Designing a helical minibinder for an EthD domain-containing protein

The target, a bacterial EthD domain-containing protein: MVKLIYCITKKAGLTDQEFFNYWETIHGPIGARIPHLRRLVQSHRLTVVGDAYPPDYDGMAELWFDDIEALFAARQSPEWKASNQDEANFIDHKKVAYFISEEHVILDDVKRNQ

The starting binder, 78 residues long: GESPLAIERRETRAKLDDLLAKVRAEKDPKKKEEFKDELREAASALFSIRNAAKEEGEPVDESHPPSVDHLAHVLNNQ

Backbone model:
């Protein structure tokens, strides 16, 4: 499997609540229609009391595909174009980061029962 | 008269308002989800039109479209 990593910054003029609500309830389902997409996860920035440093981004999306061929096929789809066009409604594209990756699991203790 | 962008904004807002009513009224879960998908697309288009109007310096009625929080409420709870 391959994974697209996409870190994003809130567009000026939005509150945090507006940004996270739009991303989850409007943008997310538009993106979920992308063909060949196996998993779509959004990581929403938290405000953490005691964290001394401002975050570099306001969130991160992770998109899983079977392989590079599936990813490139998805990028040609009208659903990808629609998702990409919708980004202008809530993302500041001057402050984003993007790369294609391969996931290497070092520890997986999330599902452990005791 | 009215600019092409202002016409498009008005027509897209009317479509969004119609879809809000359809989501609220529809009892069939499958059809309701289809209306919700159309509502998301109309909302995306309407916000894009407002961004374009602002970039061209046209007056924008900030009370339209519905707030993001109102749209999120309808999409999550209707």
């Amino acid at each position: 499997m391959v994974k697209l990593i996409y870190c994003i910054t809130k567009k000026a003029g939005l509150t945090d609540q507006e940004f996270f609500n739009y991303w989850e309830t409007i943008h997310g389902p538009i993106g979920a229609r992308i063909p060949h997409l196996r998993r779509l996860v959004q990581s929403h920035r938290l405000t953490v009391v005691g964290d001394a440093y401002p975050p570099d981004y306001d969130g991160m999306a992770e998109l899983w595909f079977d392989d590079i061929e599936a990813l490139f096929a998805a990028r040609q789809s009208p659903e990808w174009k629609a998702s990409n066009q919708d980004e202008a409604n809530f993302i500041d594209h001057k402050k984003v980061a993007y790369f294609i990756s391969e996931e290497h699991v070092i520890l997986d203790d999330v599902k452990r029962n005791q | 008269g009215e600019s092409p962008l202002a016409i498009e904004r008005r027509e897209t807002r009317a479509k969004l308002d119609d879809l809000l009513a359809k989501v609220r009224a529809e009892k069939d879960p499958k059809k309701k989800e289809e209306f919700k998908d159309e509502l998301r697309e109309a909302a995306s288009a309407l916000f894009s039109i407002r961004n374009a109007a602002k970039e061209e310096g046209e007056p924008v009625d900030e009370s339209h479209p519905p707030s993001v929080d109102h749209l999120a409420h309808v999409l999550n709870n209707q």

The site is mostly helical, spanning target residues K11 to R33 and D86 to N89. Binder helix 2 runs from target R33, past the nonpolar I26, P29 and I30, to Y22 and N89. Binder helix 3 lies along the target stretch from Q17 to I26.

None of these binders has been made or tested; structures and outcomes alike are computed. Each variant adds mutations to the template, the best binder so far, and is compared with it.

We begin with R40L+S44Y in helix 2. R40 hydrogen-bonds to the backbone of target T25 and lies across I26, P29 and I30. S44 bonds to target D86 and, through its backbone, to N89. This binder should, by prediction, bind far less avidly than the template. No reliable pose emerges. Leucine cannot supply arginine's hydrogen bond, and tyrosine may crowd the space serine occupies.

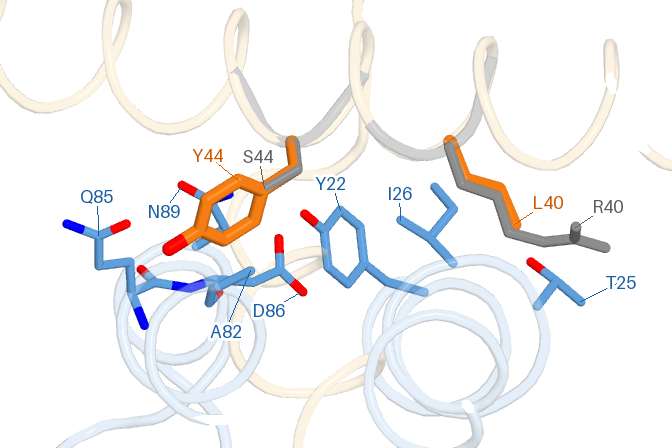
R40L+S44Y overlaid on the template's pose near target T25, I26, D86 and N89, with old side chains gray, new ones orange and target residues blue. In every panel, a dashed line is a polar contact in that particular model; the discussion ignores those that don't recur across predictions.

In A43M+N51L, A43 only grazes target I26, while N51 hydrogen-bonds to target K11, N89 and the backbone of A88. Basically, the pair pushes predicted binding steeply downward. M43 rests on target I26, L51 meets target A88, and S48 gains a bond to target N89. However, the N51 bonds disappear, R40 leaves target I30, and L71 leaves target I26. The new contacts probably cannot repay those losses.

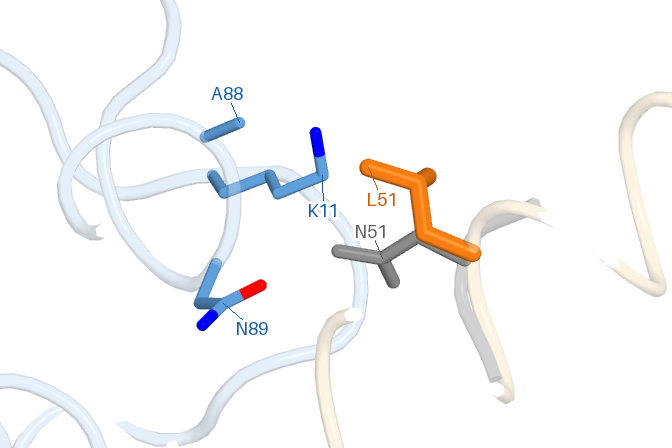
N51L beside target K11, A88 and N89.

S48D+L75V involves both interface helices. The S48 backbone bonds to target N89, and L75 leans on target T25. Predicted binding strength seems far lower than for the template, and the binder has no dependable placement. Aspartate may bring an unwelcome charge to the interface, or valine may be too short to cover the threonine.

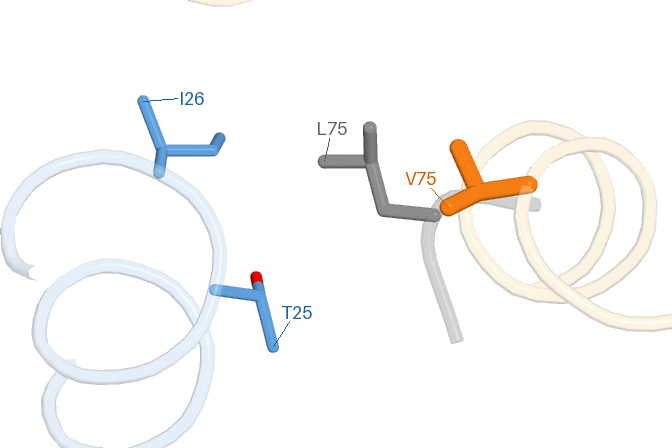
L75V overlaid on the template's pose, with target T25 and I26.

L75D+N76S changes neighbors in helix 3: L75 sits against target T25, which N76 only brushes. Following these mutations, the binder is expected to bind much less tightly. Its pose is uncertain. A plausible cost is exchanging leucine's nonpolar surface for a carboxylate that prefers to stay in water.

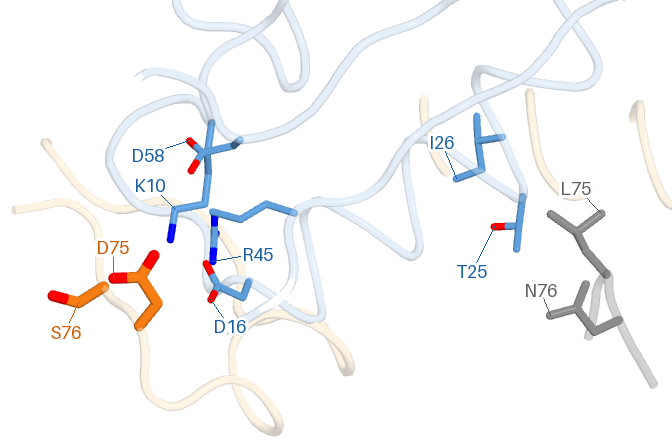
L75D+N76S overlaid on the template's pose, with target residues including T25 and I26.

Consider R24E+V68I+D69N. R24, in helix 1, has no lasting target contact. In helix 3, V68 touches target E18, N21 and Y22, while D69 bonds to target Q17 and N21. Were the binder to take on these mutations, the predicted result would be improved binding, so this becomes the template. I68 touches target E18 and Y22, N69 rests on target Q17 and bonds to N21, and E24 finds no partner. The contacts alone do not explain the gain.

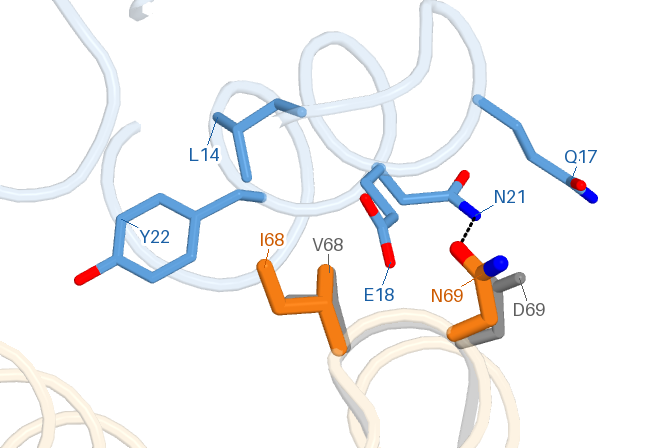
V68I+D69N among target Q17, E18, N21 and Y22.

R40E+F47M+N51H+A72G reaches across the site. R40 covers the target patch around I26, F47 lies against target Y22 and N89, N51 bonds to target K11 and N89, and A72 meets target N21 and T25. The binder carrying these mutations is predicted to underperform the template badly. No convincing complex forms. Charge reversal, a lost aromatic ring and a helix-loosening glycine could each contribute.

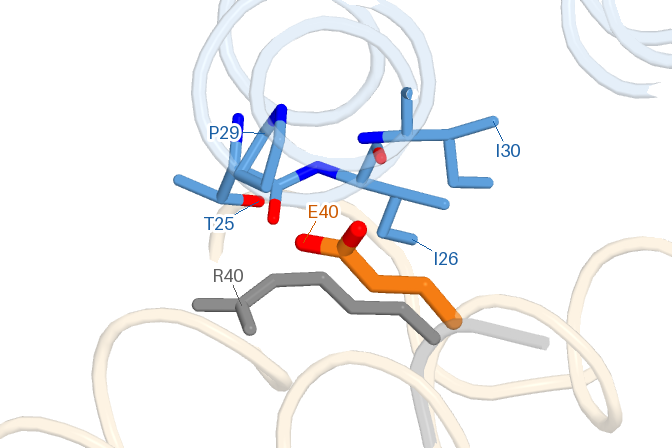
R40E overlaid on the template's pose, facing target T25, I26, P29 and I30.

R40N+S44R+S48N keeps all three positions polar. R40 bonds to the target T25 backbone, S44 to target D86, and both serine backbones to target N89. According to the prediction, this binder should bind far less avidly than the template. Its placement is unresolved. Although arginine might seem a natural partner for target D86, it may not fit at position 44, and asparagine lacks the reach of R40.

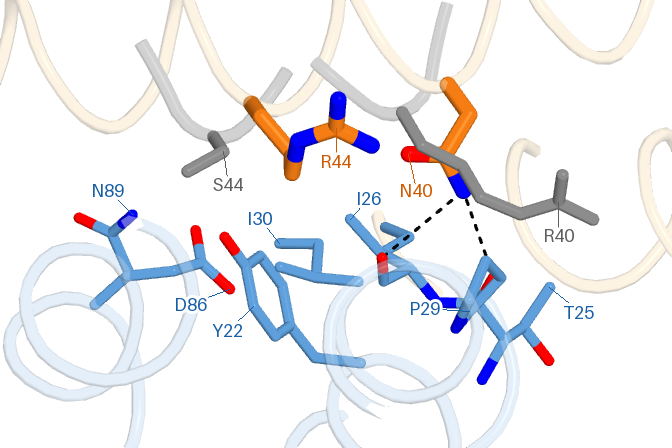
R40N+S44R with target T25, I26, I30, D86 and N89.

Next is S48A+I49E+I68V+N76L. The S48 backbone bonds to target N89, I49 has no regular partner, I68 touches target E18 and Y22, and N76 skims target T25. Basically, the set pushes computed binding sharply downward. Yet A48 and V68 preserve their predecessors' contacts, and L76 settles onto target T25. The interface offers no clear explanation; the new charge at position 49 is one untested possibility.

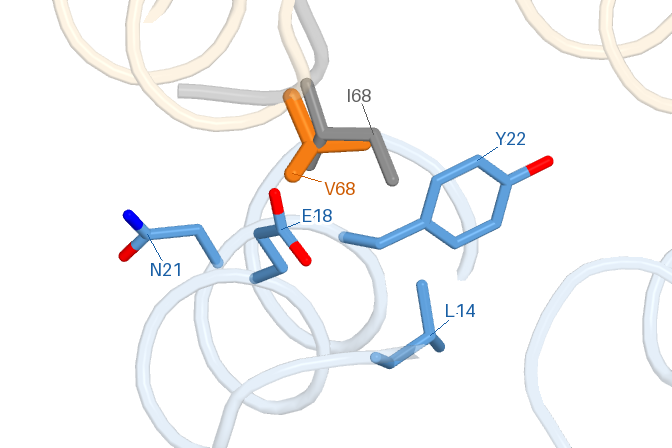
I68V beside target L14, E18, N21 and Y22.

L5F+E41D+I68V+N69D restores the starting residues at 68 and 69. L5, in helix 1, has no stable target contact, and E41 forms a salt bridge with target R33. I68 meets target E18 and Y22, and N69 meets target Q17 and N21. Modelled binding strength seems about level with the template, which is retained. D41 keeps the bridge, the D37 backbone gains a bond to target R33, and V68 and D69 recover their original contacts. Either pair appears workable at 68 and 69, though opposing effects could be cancelling.

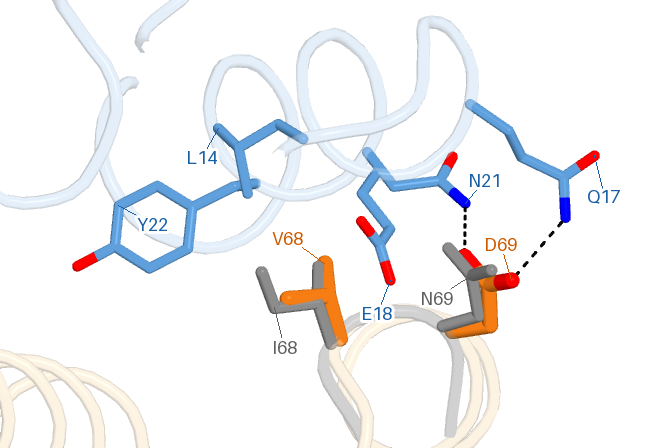
I68V+N69D with target Q17, E18, N21 and Y22.

I68K+L75S replaces two nonpolar side chains in helix 3, I68 against target E18 and Y22, and L75 against target T25. Following these mutations, the binder is predicted to hold the target far less tightly. No trustworthy pose remains. Any attraction between lysine and target E18 apparently fails to make up for the lost hydrophobic packing.

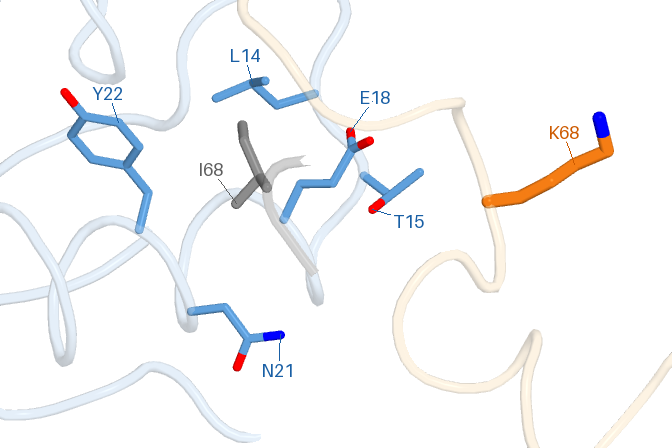
I68K overlaid on the template's pose, near target E18, N21 and Y22.

E41D+N76L pairs two mutations we have met separately. E41 bridges to target R33, and N76 hardly reaches target T25. Were the binder to adopt both, the computed result would be stronger binding, and this variant becomes the template. D41 maintains the bridge and L76 lies against target T25. The D37 backbone also bonds to target R33, and N69 to target Q17. The shorter acid may let helix 2 sit closer while leucine extends the packing of helix 3, but neither is tested alone. Notice that N76L also belonged to a losing variant: a group's outcome need not apply to each member.

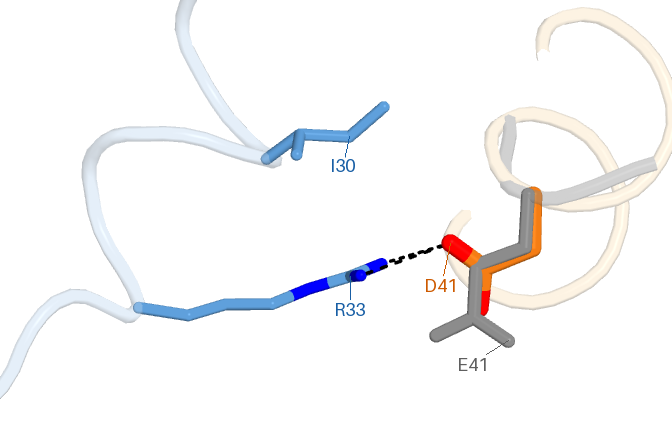
E41D beside target I30 and R33.

In D37P+F47Y+N51D+N69D, the D37 backbone bonds to target R33, F47 contacts target Y22 and N89, N51 bonds to target N89, and N69 bonds to target Q17 and N21. The binder carrying this set falls far short of the template in predicted binding and cannot be placed reliably. Proline may distort helix 2, and aspartate at 51 loses the amide's ability to donate hydrogen bonds. D69, tolerated earlier, is a weaker suspect.

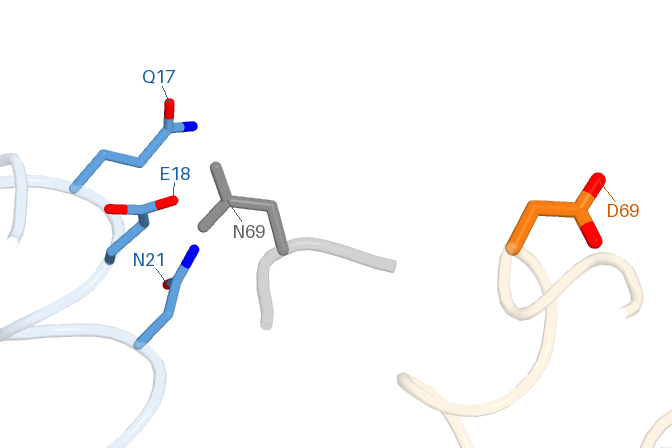
N69D overlaid on the template's pose, with target Q17, E18 and N21.

K54E+P65F+H73Y+Q78N alters K54 in helix 2, H73 in helix 3, and the loop residues P65 and Q78. None touches the target consistently. This binder should bind more avidly than the template, by prediction, and takes its place. The new side chains make no steady target contact either, but N51 regains its bond to the target A88 backbone, and N69 now touches target E18. The effect may be indirect, through the binder's shape or charge, and no single mutation can be credited.

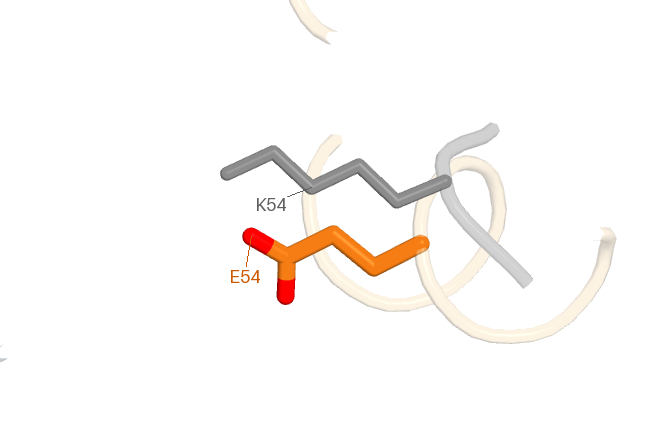
K54E, with no target residue close enough to be drawn.

D41T+S44T places two threonines in helix 2, where D41 pairs with target R33 and S44 bonds to target D86. Basically, the mutations push expected binding downward. T41 scarcely reaches target R33, although D37 now rests against it. T44 keeps the backbone bond to target N89 but touches D86 without hydrogen-bonding. Losing the salt bridge, the serine's bond, or both is the likely cost.

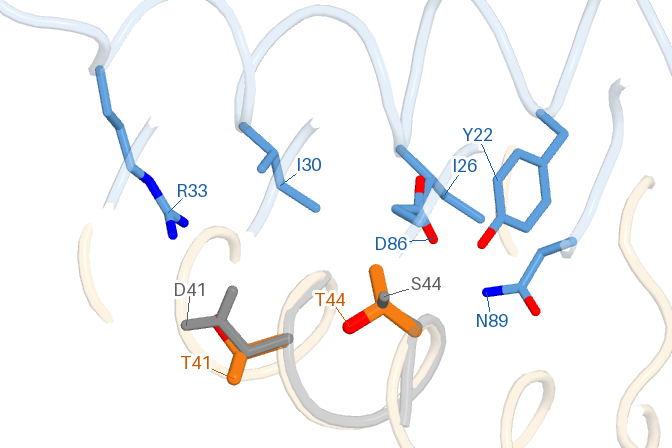
D41T+S44T with target I30, R33, D86 and N89.

Now take R40W+S44V+F47N+L76R. R40 spans the target patch from T25 to I30, S44 bonds to target D86, F47 meets target Y22 and N89, and L76 covers target T25. Computed binding strength seems far below the template's, with no well-defined pose. Valine has no hydroxyl to offer, and tryptophan and asparagine probably fit poorly where a flexible arginine and an aromatic ring sat.

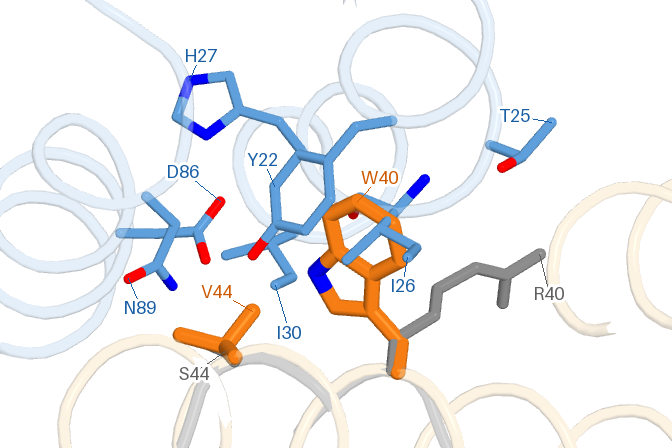
R40W+S44V overlaid on the template's pose, near target T25, I26, I30 and D86.

R40Q+S44H+I68R+L76N changes the residues facing target I26, D86, Y22 and T25, respectively. Following these mutations, the binder is expected to bind far less tightly, and its position on the target is unclear. Histidine may be too bulky at 44, while helix 3 gives up nonpolar packing at both ends.

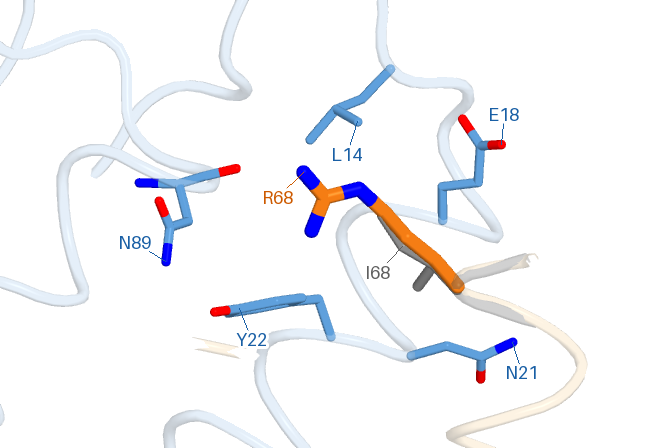
I68R overlaid on the template's pose, with target E18, N21 and Y22.

In S44E+F47D+N69H+L75F, S44 bonds to target D86, F47 lies on target Y22 and N89, N69 engages target Q17, E18 and N21, and L75 touches target T25. Were the binder to take on this set, the predicted result would be a large loss of binding. No credible pose is found. Repulsion between E44 and target D86, together with removal of the F47 ring, is a reasonable guess at the cause.

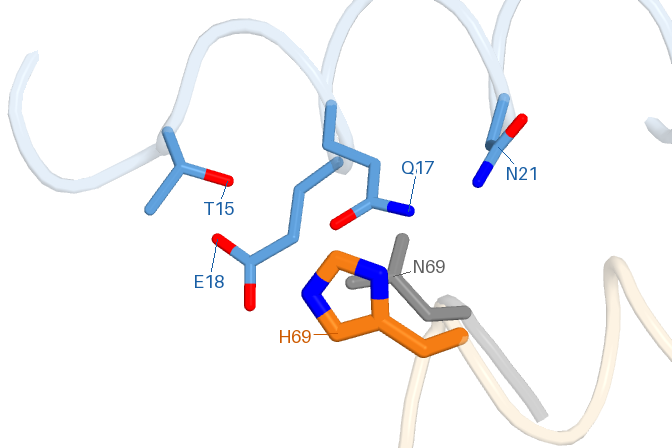
N69H overlaid on the template's pose, near target Q17, E18 and N21.

The best design overall carries R24E+E41D+K54E+P65F+V68I+D69N+H73Y+N76L+Q78N. It is predicted to bind far better than the starting binder, and its interface is modelled with confidence.

Its sequence: GESPLAIERRETRAKLDDLLAKVEAEKDPKKKEEFKDELRDAASALFSIRNAAEEEGEPVDESHFPSINHLAYVLLNN

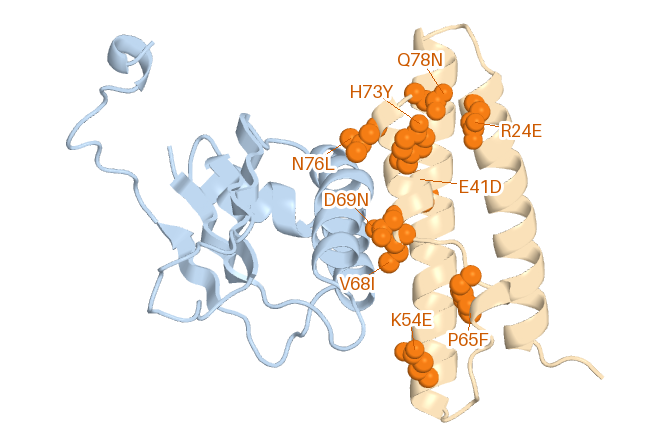
The final complex, with the target pale blue, the binder pale orange, and side chains that differ from the start as orange spheres.

What does this target want? On binder helix 2, the predictions favor arginine at 40, long enough to cover target I26, P29 and I30 while bonding to the T25 backbone. They favor acids facing target R33, which forms salt bridges with both D37 and D41 in the final design. They also retain a small serine at 44 for target D86, phenylalanine at 47 against target Y22, and serine at 48 and asparagine at 51 for the hydrogen bonds around target N89.

On binder helix 3, the predictions favor isoleucine or valine at 68, asparagine or aspartate at 69 for target Q17 and N21, and a nonpolar face of L71, A72, L75 and L76 over target T25 and I26. They disfavor replacing R40, F47, N51 or L75, enlarging S44, and putting a positive charge at 68. Because every variant combines mutations, these warnings rest on recurring patterns, with no position tested alone.